Biochemist: A glutamate on a strand of the target lies within reach of both antibody chains. It belongs to a putative anti-anti-sigma factor from Legionella, possibly just one domain, and the binder is an Fv.

Target: MNKVDFKPDVDLTFKSVVEVRAKLYQTLMDDKTNLFTLDLSSVKHCDSAGLALLIEARKLCKKSNKAFEVIGMPAETQALAEFCGVKSILQAV

Starting Fv: VH: QVQLQESGPGLVKPSETLSVTCTVSGGLISATLMILGWIRQPPGKGLEWIGSIQLPGKTYYNPSLKSRVTISVDTSKNQFSLKLSSVTAADTAVYYCARAGFRFRFDTDEVRPSFIDHWGQGTLVTVSS VL: DIQMTQSPSTLSASVGDSVTITCRASQSIDYNLAWYQQKPGKAPKLLIYKADILYSGVPSRFSGSGSGTEFTLTISSLQPDDFATYYCQQSNDRLATFGQGTKLEIK

How do they meet?

Structural biologist: All structures and outcomes here are computed; none is measured. That glutamate, Glu69, forms salt bridges with heavy Arg103 and light Lys50, while the CDR-H3 backbone pairs with the target from Phe68 to Gly72. Numbering is sequential along each chain, and residues not marked heavy or light are the target's.

Biochemist: What comes of heavy Phe106 to Asp with heavy Val111 to Glu, both in CDR-H3?

Structural biologist: Computed binding goes down sharply. In the parent, our best design so far, heavy Phe106 rests against Arg58, Phe68, Val70 and Cys84, and heavy Val111 against Ile89. The candidate has no reliable pose, probably because carboxylates are costly to bury on such a largely nonpolar surface.

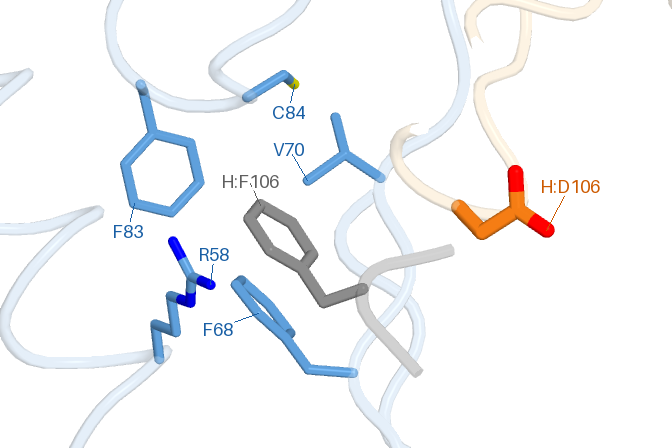
Heavy Phe106 to Asp on the parent's pose, with the old side chain gray, the new one orange and target residues, including Arg58, Phe68 and Val70, blue. Dashes in these pictures mark polar contacts in a single prediction; the text goes by what most predictions agree on, which may be fewer bonds.

Biochemist: And heavy Phe106 to Asp with heavy Arg103 to Lys?

Structural biologist: The modelled interaction gets much weaker, and the placement is uncertain. Lysine keeps the charge that heavy Arg103 offers Glu69, so I suspect the lost ring, though neither mutation appears alone.

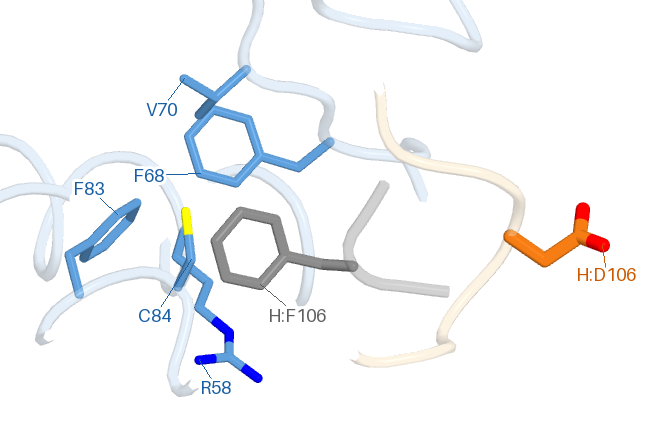
Heavy Phe106 to Asp, overlaid on the parent's pose near Phe68, Val70 and Cys84.

Biochemist: What about heavy Phe102 to Val in CDR-H3 and light Tyr31 to Val in CDR-L1?

Structural biologist: This is predicted to destabilize the complex. Heavy Phe102 pairs backbones with Gly72, while light Tyr31 lies against Lys3 and hydrogen-bonds to the Met1 backbone. Valine may lack the reach of the rings, but there is no trustworthy pose to check.

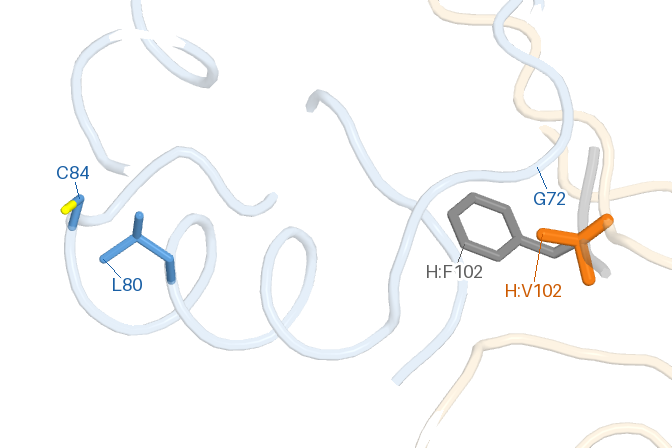
Heavy Phe102 to Val, with Gly72, Leu80 and Cys84.

Biochemist: Heavy Leu33 to Gln in CDR-H1, with heavy Pro56 to Thr in CDR-H2?

Structural biologist: That candidate is far inferior by the score. The original residues make nonpolar contacts with Ile89 and Ala92, respectively. Added polarity or altered loop shape could be responsible, but the new contacts cannot be placed.

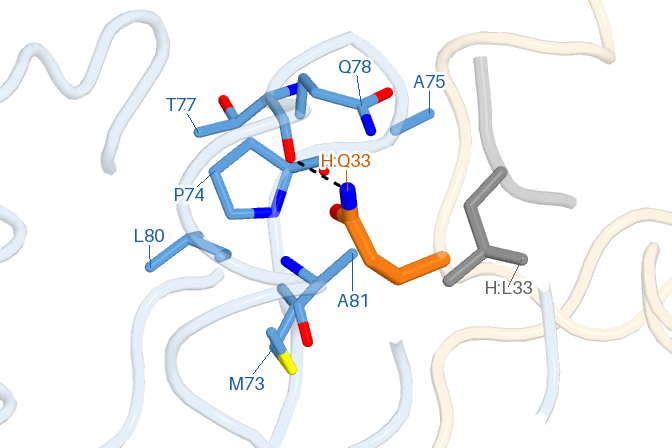
Heavy Leu33 to Gln, with Met73, Ala75 and Gln78.

Biochemist: How do light Tyr31 to Phe and light Asn32 to Tyr fare in CDR-L1?

Structural biologist: Computed binding goes up, and this becomes the parent. Light Phe31 gives up the hydrogen bond to Met1 but nestles against Met1, Lys3 and Leu35. Light Tyr32 reaches Glu69 and hydrogen-bonds to it, where asparagine has no lasting contact. The pose shifts: light Lys50 gains bonds to Asp5 and Thr37, while heavy Phe102 loses Gly72 and light Tyr49 loses Ser41. Either mutation may contribute.

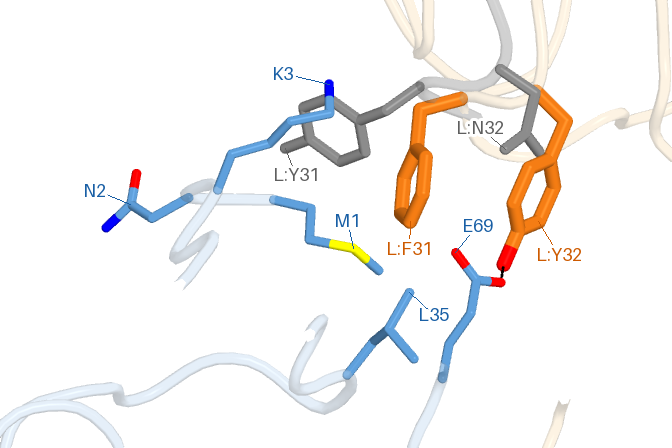
Light Tyr31 to Phe and light Asn32 to Tyr, with Met1, Lys3, Leu35 and Glu69.

Biochemist: In CDR-H3, what of heavy Arg105 to Ser and heavy Asp107 to Gly?

Structural biologist: They are predicted to destabilize the complex severely, leaving no dependable pose. Heavy Arg105 lies along Glu69, and heavy Asp107 touches Ala67 and bonds to the Phe68 backbone. Smaller residues probably surrender that support, and glycine may loosen the loop.

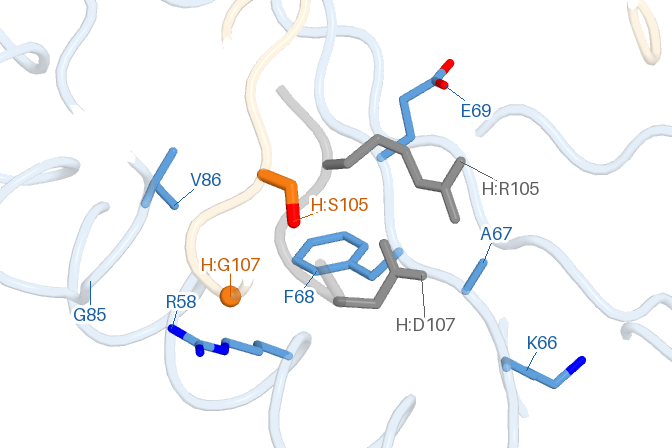
Heavy Arg105 to Ser and heavy Asp107 to Gly on the parent's pose, with Ala67, Phe68 and Glu69.

Biochemist: And heavy Gly101 to Ile with heavy Ser114 to Ala, in the same loop?

Structural biologist: The modelled interaction gets stronger, so both carry forward into a new parent. Neither original holds a contact, whereas both replacements graze Ile71 and the isoleucine also brushes Gly72. The pose shifts, restoring the backbone bond between heavy Phe102 and Gly72. Such faint touches explain little; the pair may instead favor a loop shape that fits the strand.

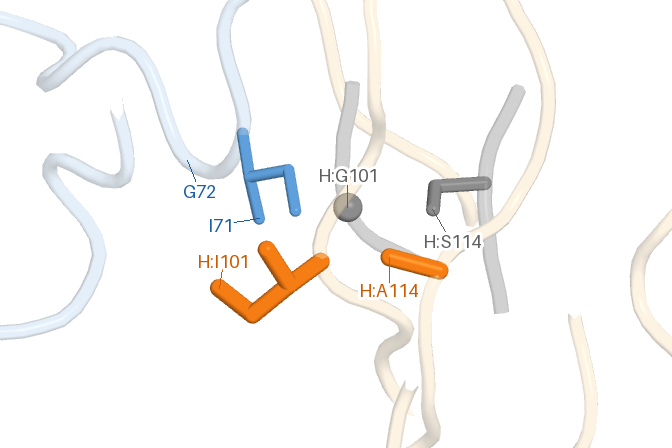
Heavy Gly101 to Ile and heavy Ser114 to Ala, with Ile71 and Gly72.

Biochemist: What about heavy Thr32 to Ser and heavy Leu33 to Tyr in CDR-H1?

Structural biologist: Computed binding is about level, and the parent stays. Serine meets Ala75 just as threonine does. Tyrosine keeps the backbone hydrogen bond that leucine now makes to Gln78 and adds packing there, without evident benefit.

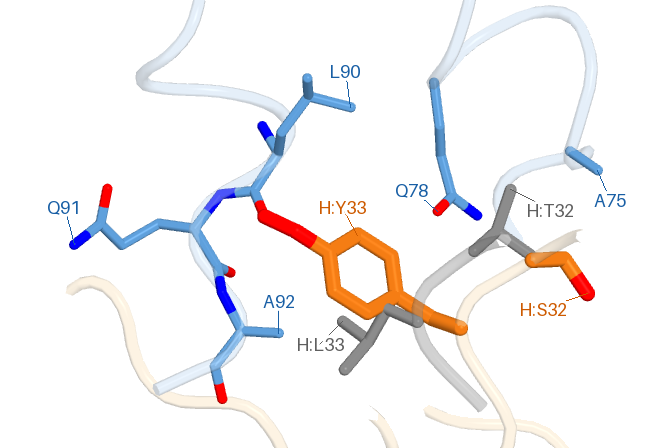
Heavy Thr32 to Ser and heavy Leu33 to Tyr, with Ala75 and Gln78.

Biochemist: Heavy Arg103 to Tyr, together with light Lys50 to Val in CDR-L2?

Structural biologist: By the score it is far inferior. Both parent residues form salt bridges with Glu69, and the lysine also engages Asp5 and Thr37. No convincing pose emerges, plausibly because the acidic patch loses these positive partners together.

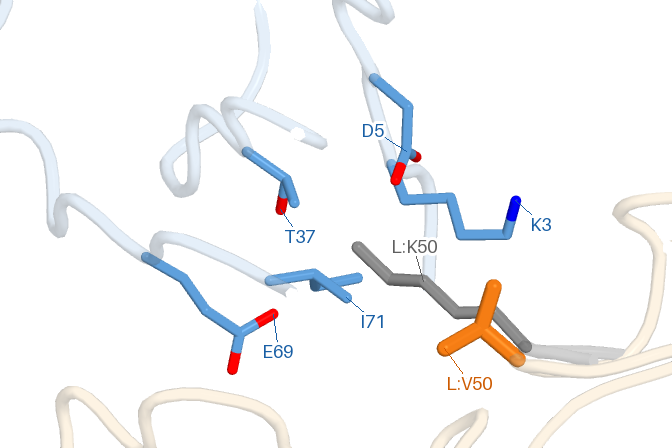
Light Lys50 to Val on the parent's pose, with Asp5, Thr37 and Glu69.

Biochemist: What follows from heavy Arg105 to Asn and light Tyr32 to Lys?

Structural biologist: Computed binding goes down a long way. The arginine's packing against Leu35 and Glu69 disappears, as does the tyrosine's bond to Glu69. The Fv sits differently, and neither replacement holds onto the target. Offering the glutamate a lysine apparently cannot make up for the lost fit.

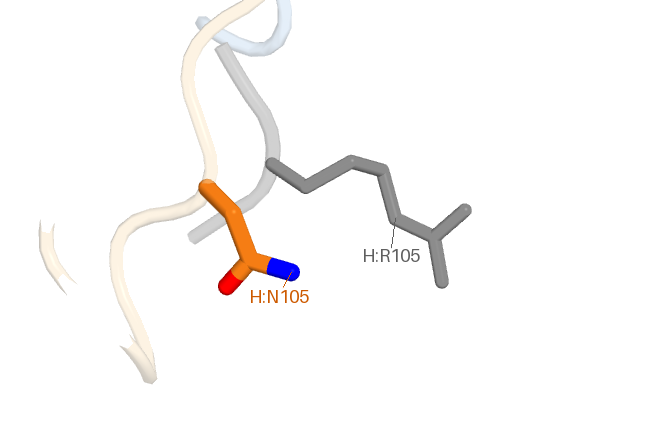
Heavy Arg105 to Asn, with the parent laid onto the candidate's pose and no target residue near enough to draw.

Biochemist: And heavy Asp107 to Leu with light Phe31 to His?

Structural biologist: The modelled interaction gets weaker. Leucine drops the aspartate's contact with Ala67, and histidine touches Asn2 and Lys3 but leaves Met1 and Leu35, which may prefer a less polar ring. Glu69 also trades its salt bridge with light Lys50 for one with heavy Arg105.

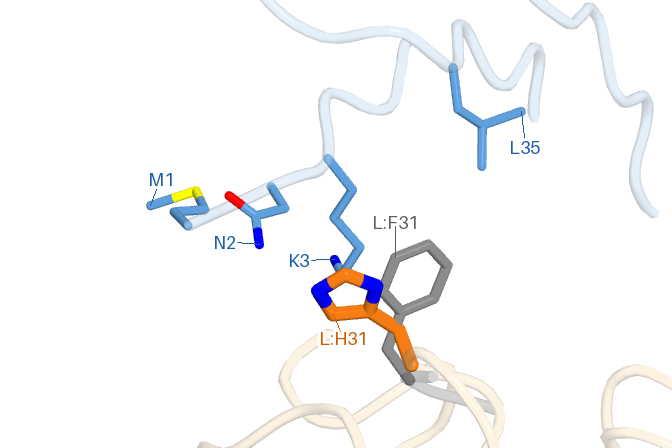
Light Phe31 to His, with Met1, Asn2, Lys3 and Leu35.

Biochemist: How about heavy Arg105 to Leu and heavy Ala114 to Trp?

Structural biologist: The pair is predicted to destabilize the complex greatly. Leucine lacks the length and charge that arginine brings beside Leu35 and Glu69, and tryptophan may crowd the spot where alanine skims Ile71. With the pose unresolved, both are guesses.

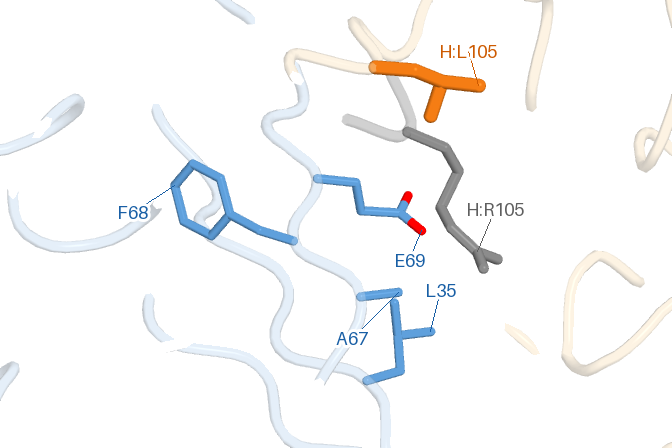
Heavy Arg105 to Leu, with Leu35, Ala67, Phe68 and Glu69.

Biochemist: Light Tyr49 to Leu in the framework, with light Ile53 to Leu in CDR-L2?

Structural biologist: Computed binding goes down steeply. Light Tyr49 hydrogen-bonds to Lys7 and Asp39, which a leucine side chain cannot do, and the pose shifts. Light residue 53 touches Asp5 either way, making the tyrosine's loss the likelier cause.

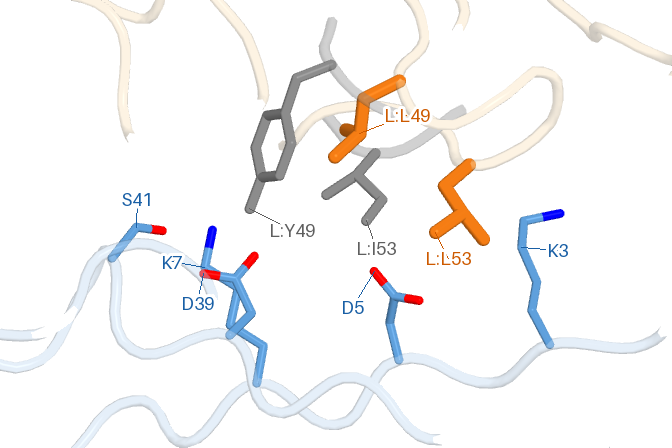
Light Tyr49 to Leu and light Ile53 to Leu, with Asp5, Lys7 and Asp39.

Biochemist: What do heavy Phe106 to Thr and, in CDR-L1, light Asp30 to Asn give?

Structural biologist: A candidate that is inferior by the score. Threonine preserves the backbone pairing with Phe68 and adds a hydrogen bond there, but loses the ring's contacts with Arg58, Val70 and Leu90. Light residue 30 also lets go of Met1. The extra bond seems not to repay the lost packing.

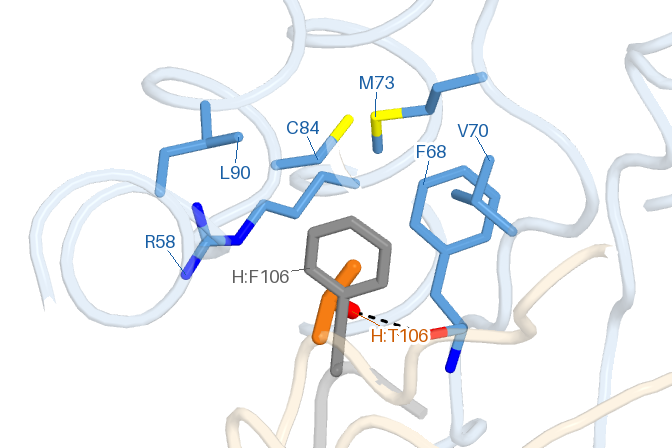
Heavy Phe106 to Thr, with Arg58, Phe68, Val70 and Leu90.

Biochemist: And heavy Phe115 to Tyr in CDR-H3, with light Ile53 to His?

Structural biologist: Here the modelled interaction gets weaker. Heavy residue 115 still skims Ser41 but no longer Ile71. Histidine hydrogen-bonds to Asp5 where isoleucine leans on it, and light Lys50 loses its bridge to Glu69, so the new bond may come at a neighbor's expense.

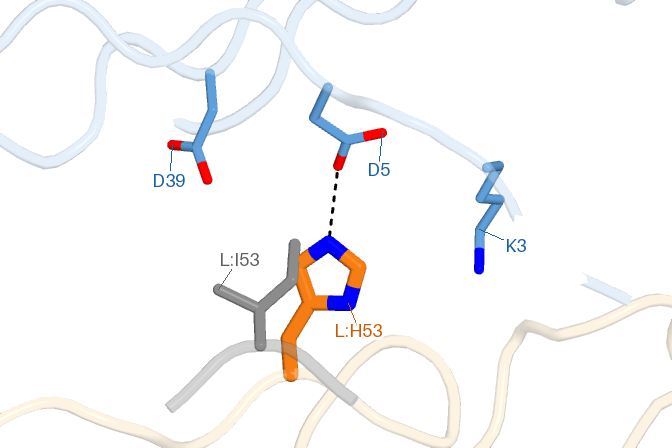
Light Ile53 to His, with Lys3, Asp5 and Asp39.

Biochemist: What about heavy Arg105 to Thr and heavy Asp109 to Ile in CDR-H3?

Structural biologist: Computed binding goes down. Isoleucine finds Ala92, where aspartate has no regular partner, but threonine only brushes Phe68 and Glu69. The arginine's fuller contact with Leu35 and Glu69 is probably worth more.

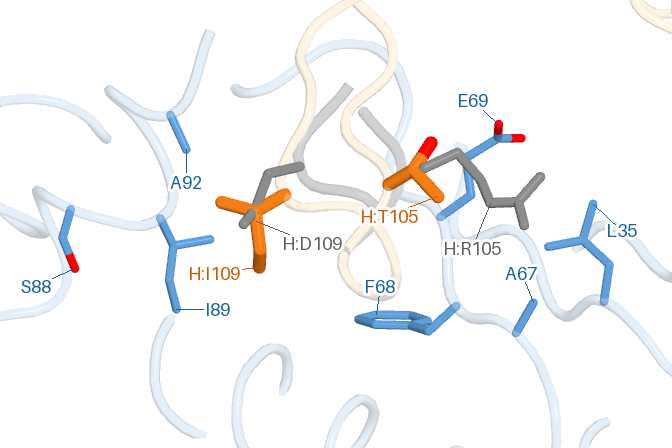
Heavy Arg105 to Thr and heavy Asp109 to Ile, with Leu35, Glu69 and Ala92.

Biochemist: And heavy Phe102 to Val with heavy Arg103 to Tyr?

Structural biologist: They are predicted to destabilize the complex. Valine retains the backbone bond to Gly72 but not the ring's packing against Met73 and Gln78. Tyrosine lies against Glu69 and Ile71 without the arginine's salt bridge. Heavy Arg112 pairs with Glu69 instead, apparently without making up the losses.

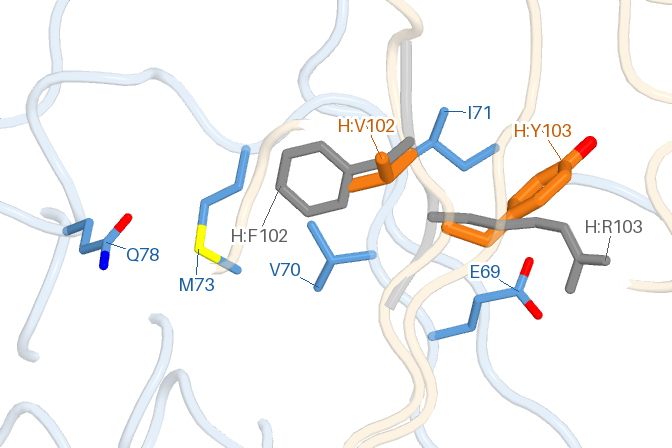
Heavy Phe102 to Val and heavy Arg103 to Tyr, with Glu69, Ile71, Met73 and Gln78.

Biochemist: Which design comes out best overall?

Structural biologist: The one carrying light Tyr31 to Phe, light Asn32 to Tyr, heavy Gly101 to Ile and heavy Ser114 to Ala. Its computed binding is far above the start's, with moderate confidence in the predicted interface.

Final Fv: VH: QVQLQESGPGLVKPSETLSVTCTVSGGLISATLMILGWIRQPPGKGLEWIGSIQLPGKTYYNPSLKSRVTISVDTSKNQFSLKLSSVTAADTAVYYCARAIFRFRFDTDEVRPAFIDHWGQGTLVTVSS VL: DIQMTQSPSTLSASVGDSVTITCRASQSIDFYLAWYQQKPGKAPKLLIYKADILYSGVPSRFSGSGSGTEFTLTISSLQPDDFATYYCQQSNDRLATFGQGTKLEIK

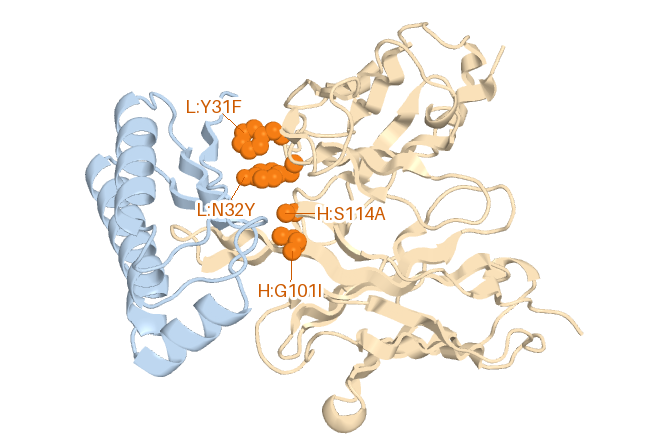
The whole final complex, with the target pale blue, the binder pale orange and side chains that differ from the start as orange spheres.

Biochemist: So what does this target want from a binder?

Structural biologist: The mutations come in pairs, so individual roles are inferred. The predictions favor heavy residues 102, 104 and 106 pairing backbones with Gly72, Val70 and Phe68, with large nonpolar rings at heavy 102 and 106, and heavy Ile101 and heavy Ala114 flanking them. Around Glu69 they favor positive charges at heavy 103 and light 50, a long arginine at heavy 105 and a hydrogen-bonding tyrosine at light 32. Light Phe31 suits Met1 and Leu35, and light Tyr49 suits Lys7 and Asp39. They disfavor acidic or small polar residues at heavy 106, shortening heavy 105, removing the positive partners of Glu69, and trading the contacting rings for smaller aliphatic side chains.